The target is FAD:protein FMN transferase from Moraxella. Its site consists mainly of strands and loops, mixing hydrophobic side chains with exposed backbone groups.

Target sequence: MKYQYLIPLSILALSACTPTPPASTYQKIDGQTMGTSYHIAFELPKEATADEIQASIDTRLDEINDSMSTYQADSTISKFNALSAGQTIQIDPDFIKVLSDSRLIYEKSHHGFDPTVYPLVELWGFGSKMSVERLQNPPTDTEILVARDKIGLDKIVLNGNELSKTADGVGLDFSAIAKGYGVDTIADVLKSKYNITNYMVEIGGEIATGGVNDKGLPWTLAIDKPIMGSTTANREIMTTLALSGQSMATSGNYRNSLDYDGKTYSHTINPHTASPVENGVPSVTVIASTTALADGWATALTAIPQDDAIRLADENDIIALFITKDGDNWQTHKSQGFIAFEQQGKN

Starting 88-residue minibinder: MKKREVKKGDYKMTIDNVKKYNNGLLFVWLRVPDEAIDEFQEDLKGLPVFSVDYGAPSEGKLPLDDDGEPFDEITLMVTEETFEKLIK

Predicted starting complex, target first:
């Protein structure tokens, strides 16, 4: 009766049957898109190689750029922007989704996010017609006024998948939301095509997360101090977040600038002033359910003064972290949604 | 465009990709050794650089090349003329 009463091997058989941990199957892939780089980490499934998955990702990103890159002359958005009033173009489902998300943020941000800024982007020399001469010779008040008359989502008409505009010179620019949407579509490729649930997808600091990293923990993500011109070599980290199943986007031009003749210019147009952002928030990080929404809201919140940005974030229940400088010190300010998010993470 | 290495003065850089877009501007994806980043930034001064993105991965880990050396990822938007000056 020694074996029945001891059951040490039967119970230890659960312990003795503990398999040797499998070798790590996590993969990282890196590439270039949308004027920046991407970095994607995921648990490799048995049914596909990392190269096959990267090929699917690159194809999907090419489709998004073919739809909404203003830097590609033959993209759907570039064709739309070249139309005369009343002419129509068919748009793809990606374009429809991004336009819908853009309209939501446009309305909720009181036009602080505005995808119709294209005429201003071109006028200020930041767009597809960029020139050195325009950068050295900023637009006149009259030129700005004329371009401002072309702004507004009320000038964009969607009927099914047919898109038109009500006036000549109206156009769309999705650059404030397209990286976030690109991240979301990659995450969807990983989940829907490959049944991958453990991933981190990053395009230029815009991030979606699912499941856990190779240590079985939530993804730990850095939020930098917004030091102008900082690089990977000299970055300083303000704080970290642990995310699983959420998206994060950061807006701030401290690592993205236009430099010419010893001067640095902001790329971001404030739709309310019709001019490059001045006195905006140095860095705004937004957490949201999709990366497109995080990206668009982060842009809207960085473009306005801090007190107004915090009120707007609270009005819309946006999970936002603001980083500002007071003398030599960096300060953080949190929306109510961010405070609540931190409380949930502690439980 | 294919990945290639370029010697620029006292440092090397890797060009990962180049795409020509509207109006003849180029998007250029580079890697520059961290030890050379100040020299690279000095080489850009006075050139018409329409966009500079100094990438920093959000995990906070220092990017390392195949030899284990740290580097910065950089994306530029420049004229073809400026690009040719940078790679000489």
């Amino acid at each position: 009766m020694k074996y029945q009463y001891l059951i040490p091997l039967s119970i230890l058989a659960l312990s003795a049957c503990t398999p040797t941990p499998p070798a790590s199957t996590y993969q990282k892939i890196d590439g270039q898109t949308m004027g920046t780089s991407y970095h994607i980490a995921f648990e490799l499934p048995k049914e596909a190689t990392a190269d096959e998955i990267q090929a699917s990702i690159d194809t999907r990103l090419d489709e998004i750029n073919d739809s909404m890159s203003t830097y590609q002359a033959d993209s759907t958005i570039s064709k739309f922007n070249a139309l005369s009033a009343g002419q129509t173009i068919q748009i793809d489902p990606d374009f429809i989704k991004v336009l819908s998300d853009s309209r939501l943020i446009y309305e909720k941000s009181h036009h602080g996010f505005d995808p119709t800024v294209y005429p201003l982007v071109e006028l200020w020399g930041f767009g597809s017609k960029m020139s050195v001469e325009r950068l050295q010779n900023p637009p006149t008040d009259t030129e700005i006024l004329v371009a401002r008359d072309k702004i507004g989502l009320d000038k964009i008409v969607l009927n099914g998948n047919e898109l038109s505009k009500t006036a000549d010179g109206v156009g769309l620019d999705f650059s404030a939301i397209a990286k976030g949407y690109g991240v979301d579509t990659i995450a969807d490729v990983l989940k829907s095509k490959y049944n991958i649930t453990n991933y981190m997808v990053e395009i230029g600091g815009e991030i979606a997360t699912g499941g856990v990293n190779d240590k079985g923990l939530p993804w730990t993500l850095a939020i930098d101090k917004p030091i102008m011109g900082s690089t990977t070599a000299n970055r300083e980290i303000m704080t970290t977040l642990a995310l699983s199943g959420q998206s994060m986007a950061t807006s701030g031009n401290y690592r993205n600038s236009l430099d010419y003749d010893g001067k640095t210019y902001s790329h971001t147009i404030n739709p309310h002033t019709a001019s490059p952002v001045e006195n905006g928030v140095p860095s705004v990080t937004v957490i949201a359910s999709t990366t497109a929404l995080a990206d668009g809201w982060a842009t809207a919140l960085t473009a306005i003064p801090q007190d107004d940005a915090i009120r707007l974030a609270d009005e819309n229940d946006i999970i936002a972290l603001f980083i500002t400088k007071d003398g030599d010190n960096w300060q953080t300010h949190k929306s109510q949604g961010f405070i609540a998010f931190e409380q949930q993470g502690k439980n | 465009m294919k990945k290639r290495e370029v010697k620029k003065g006292d440092y090397k850089m890797t060009i990962d990709n180049v795409k020509k877009y509207n109006n003849g501007l180029l998007f250029v994806w580079l890697r520059v050794p961290d030890e050379a980043i100040d020299e690279f930034q000095e080489d850009l001064k006075g050139l018409p650089v329409f966009s500079v993105d100094y990438g920093a991965p959000s995990e906070g880990k220092l990017p390392l090349d195949d030899d284990g050396e740290p580097f910065d990822e950089i994306t530029l938007m420049v004229t073809e003329e400026t690009f040719e000056k940078l790679i000489k």

All structures and binding outcomes here are computed, not measured. Each candidate edits the baseline, the best design so far. Edited residues belong to the binder, and their contact partners to the target.

## Candidate 1

F50 lies against the target's M130/V132 patch, S58 hydrogen-bonds to E202 and A222, and D72 to T232 and A233. How should F50L/S58P/D72Q rank in predicted binding?

Result: Level with the baseline, which stays. P58 gains target M200 and I207, while L50 keeps only M130 and Q72 loses A233. Gains and losses may cancel.

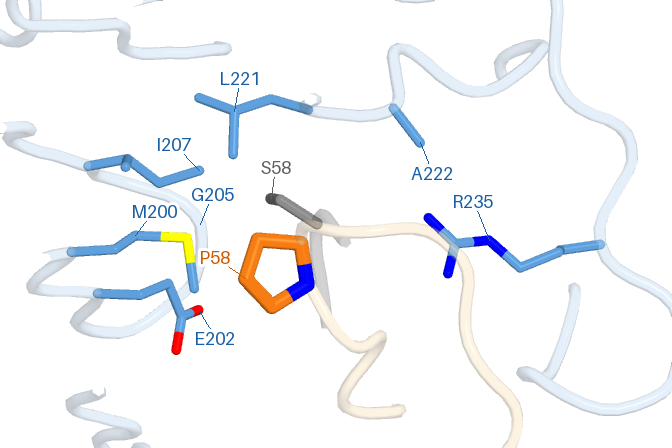
S58P near target M200, E202 and I207, with the old side chain gray, the new orange and target residues blue. Only one of the repeated predictions is pictured each time, with dashes for its possible hydrogen bonds; only those that persist from model to model count as bonds in the text.

## Candidate 2

V52 pairs backbones with target S257, D53 hydrogen-bonds to T36, and P57's backbone to R235. Does V52A/D53P/P57S make a better or worse predicted binder?

Result: A far worse one. Those bonds vanish, and P53 rests against target R255 and N256. Proline lacks a backbone NH and may distort this binder strand, though its effect is not isolated.

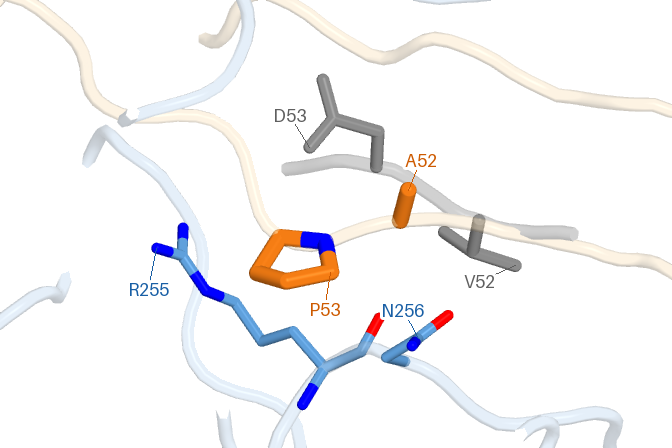
D53P and V52A near target R255 and N256, with the old binder overlaid on the new pose.

## Candidate 3

W29 contacts target Q32 and T36, G55's backbone bonds to T232, and A56 touches R255. Does W29H/G55Q/A56Y improve predicted binding?

Result: No, it declines sharply. H29 bonds to target Q32, Q55 to T36 and S37, and Y56 to S230. However, binder V52 and Y54 lose their backbone pairing with S257 and R255, suggesting that the bulkier loop displaces the adjoining strand.

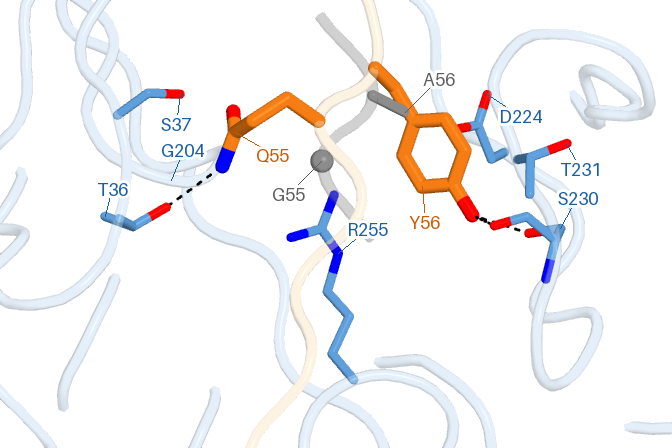
A56Y and G55Q near target T36, S37, S230 and R255.

## Candidate 4

In binder loops, N23 bonds to target S128's backbone, and S58 to E202 and A222. Where should N23H/S58P rank in predicted binding?

Result: Above the baseline, so both edits carry forward. H23 only grazes target S128 and K129. P58 keeps the A222 backbone bond and nestles against H39, M200, E202 and I207. Its ring plausibly suits this partly hydrophobic surface and stiffens the loop, but neither edit is tested alone.

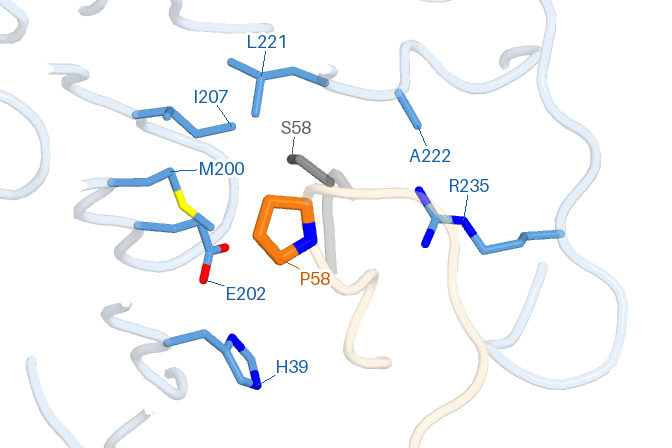
S58P among target H39, M200, E202, I207 and A222.

## Candidate 5

F50 contacts target M130, V132, L135 and H267, while A56 skims R255. Is F50V/A56H expected to bind better or worse?

Result: Worse. H56 bonds to target R255, but V50 loses V132 and L135, and binder M77 loses M130. Valine may be too short here, or histidine may fit the loop poorly.

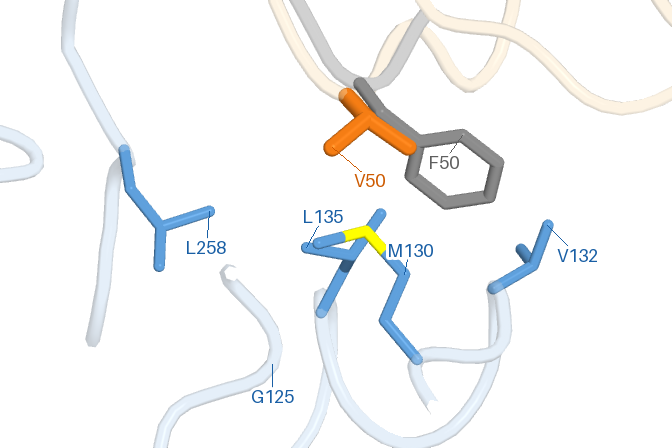
F50V beside target M130, V132 and L135.

## Candidate 6

W29 touches target Q32 and G35 and bonds to T36's backbone, P48 meets V132, and S51 brushes H267. Does modelled binding improve with W29Y/P48K/S51R?

Result: Yes, and this becomes the baseline. Y29 lies along target Q32, G35 and T36, bonding to G35's backbone. R51 leans on H267, while K48 has no stable partner. Tyrosine's hydroxyl and arginine's reach may both help, though their contributions cannot be separated.

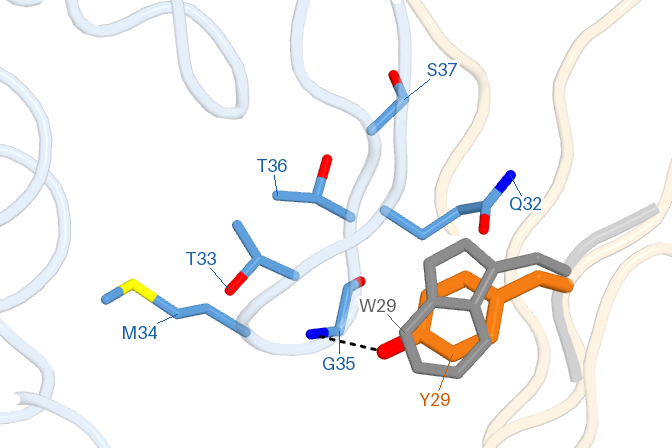
W29Y beside target Q32, G35 and T36.

## Candidate 7

R51 contacts target H267, E59 meets M200, and G60 skims A222, R235 and I237. How should R51G/E59H/G60S rank in computed binding?

Result: Below the baseline. H59 keeps target M200, but G51 scarcely reaches H267 and S60 finds no lasting contact. Removing arginine may cost packing, and replacing G60 may strain the loop.

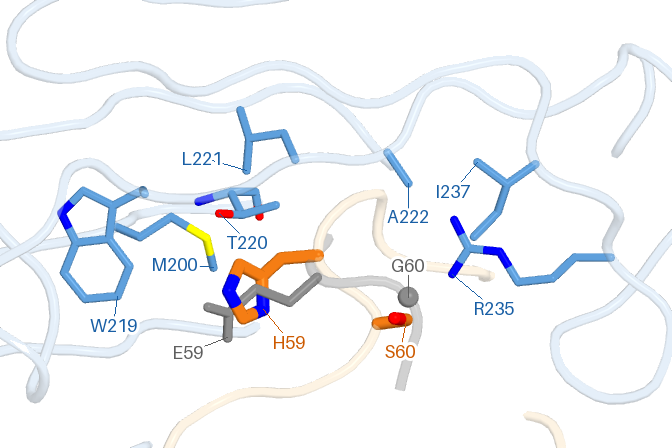
E59H and G60S near target M200, A222, R235 and I237.

## Candidate 8

F50 touches target M130 and V132, and A56 touches R255. Does F50L/A56L make a stronger or weaker predicted binder?

Result: Neither, so the baseline stays. L50 loses target V132, while L56 reaches T231, T232 and R235. Binder G55 loses its T232 bond as F71 gains one, suggesting an even exchange.

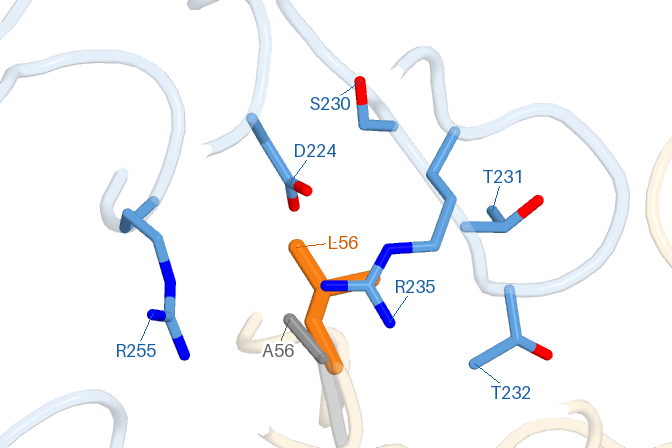
A56L near target T231, T232, R235 and R255.

## Candidate 9

Y21 rests on target Y71 and Q72, F50 on M130 and V132, and L62 on T232 and A233. Is predicted binding improved by Y21F/F50L/L62P?

Result: No, it is on a par. F21 keeps its partners, L50 retains only target M130, and P62 just grazes T232. The lost contacts apparently contribute little.

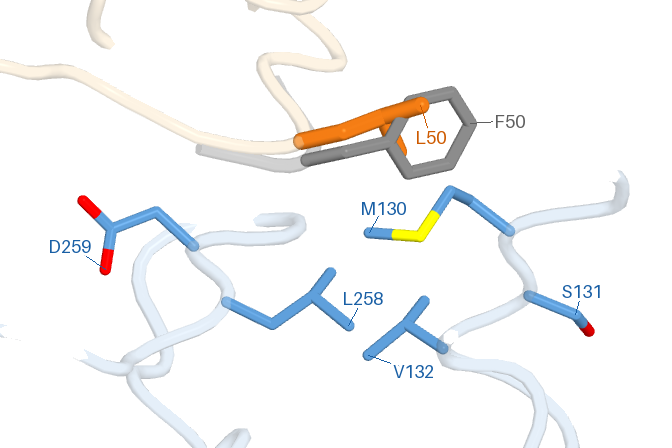
F50L near target M130, V132 and L258.

## Candidate 10

D34, in a binder helix, touches target A233, and G55's backbone bonds to T232. Where does D34L/G55S fall in predicted binding?

Result: Level with the baseline. Both contacts persist, and S55 adds a bond to target S37. That bond may merely replace one with water.

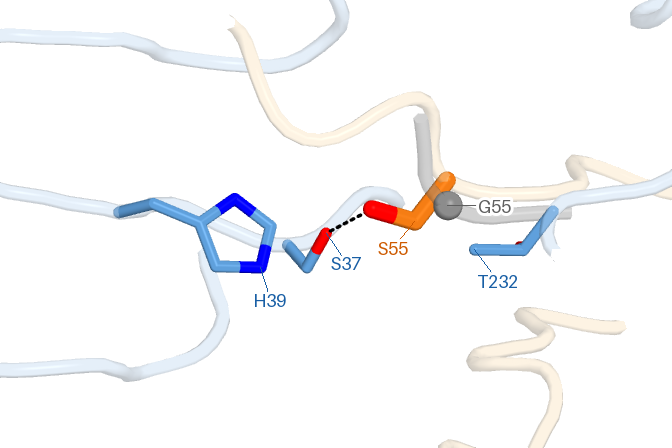
G55S beside target S37, H39 and T232.

## Candidate 11

Y21 contacts target Y71 and Q72, A56 meets R255, and D72 bonds to T232 and A233. Is Y21F/A56L/D72Q predicted to bind better or worse?

Result: It stays comparable. L56 spreads across target S230, T231, T232, R235 and R255, and binder D53 gains a salt bridge with R255. Losing the bonds from binder position 72 to A233 and G55 to T232 may offset this.

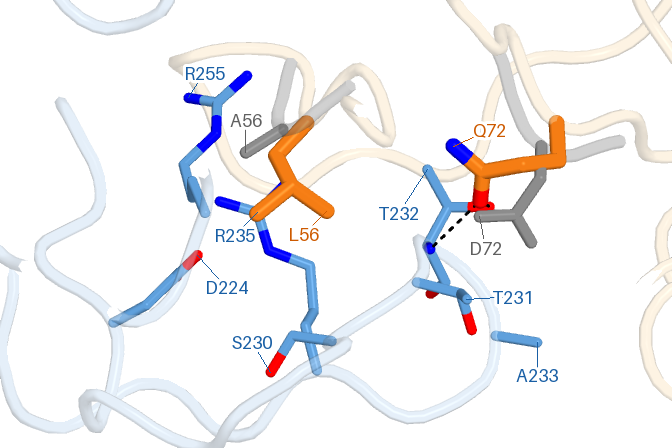
A56L and D72Q near target T231, T232, A233 and R255.

## Candidate 12

Y21 and M77 both touch target Y71, M77 also meets M130, and G55 bonds to T232. Does Y21F/G55S/M77L improve computed binding?

Result: No, it is about equal. F21 and L77 keep the same partners, probably because they preserve hydrophobic character. S55 again bonds to target S37 without evident benefit.

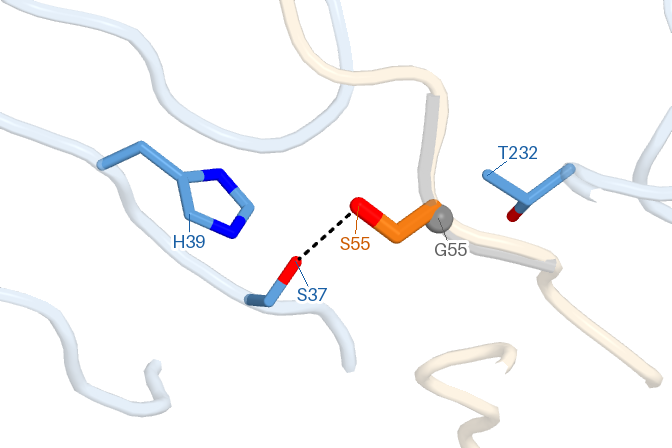
G55S with target S37, H39 and T232.

## Candidate 13

Y21 sits against target Y71 and Q72, and F50 against M130 and V132. How should Y21F/F50L rank in predicted binding?

Result: Alongside the baseline. F21 holds its contacts, and L50 meets target M130 and S131. The binder's Y21 hydroxyl and F50 ring both appear dispensable.

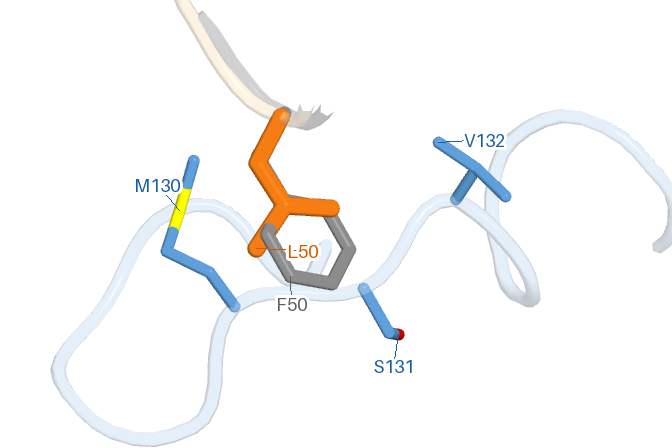
F50L beside target M130, S131 and V132.

## Candidate 14

V49 brushes target L258, P63 rests on T232, and F71 grazes T232. Does V49F/P63K/F71L make a better or worse predicted binder?

Result: Neither, and the baseline stays. F49 contacts target M130, V132, L135, L258 and Y260, K63 forms a salt bridge with D30, and L71 has no stable partner. Binder F50 loses M130 and V132, so the neighbouring rings may compete for one patch.

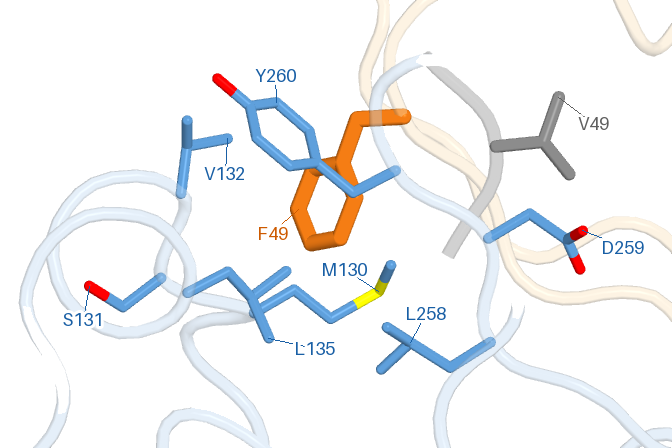
V49F among target M130, V132, L135, L258 and Y260.

## What the target wants

The best design by predicted binding is candidate 6, carrying N23H/W29Y/P48K/S51R/S58P relative to the start.

Final sequence: MKKREVKKGDYKMTIDNVKKYNHGLLFVYLRVPDEAIDEFQEDLKGLKVFRVDYGAPPEGKLPLDDDGEPFDEITLMVTEETFEKLIK

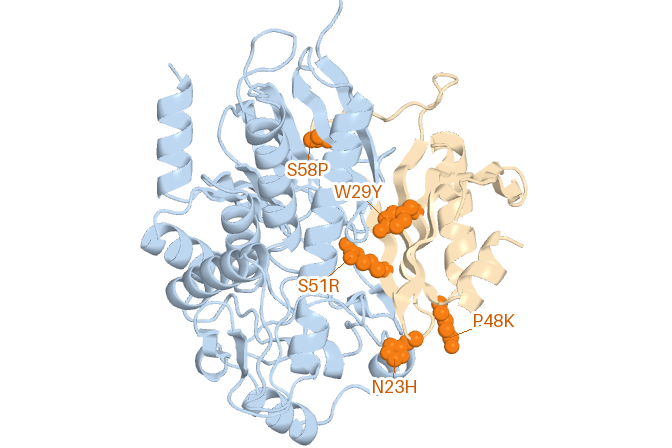
The final complex, with the target pale blue, the binder pale orange and changed side chains as orange spheres.

The predictions favor proline at binder position 58 against target M200 and I207, tyrosine at 29 along G35, and arginine at 51 against H267, although each arrives with other edits. Hydrophobic binder residues 21, 25, 27, 50 and 77 cover target Y71 and M130, with phenylalanine tolerated at 21 and leucine at 50 or 77. Binder position 72 bonds to target T232 as either aspartate or glutamine.

In the binder's loop, the predictions favor glycine or serine at 55 and alanine or leucine at 56. They disfavor combinations that put proline in the strand at 53, crowd 55 and 56 together, pair valine at 50 with histidine at 56, or strip R51 while altering 59 and 60. Extra contacts alone do not reliably improve predicted binding, especially when they displace existing ones.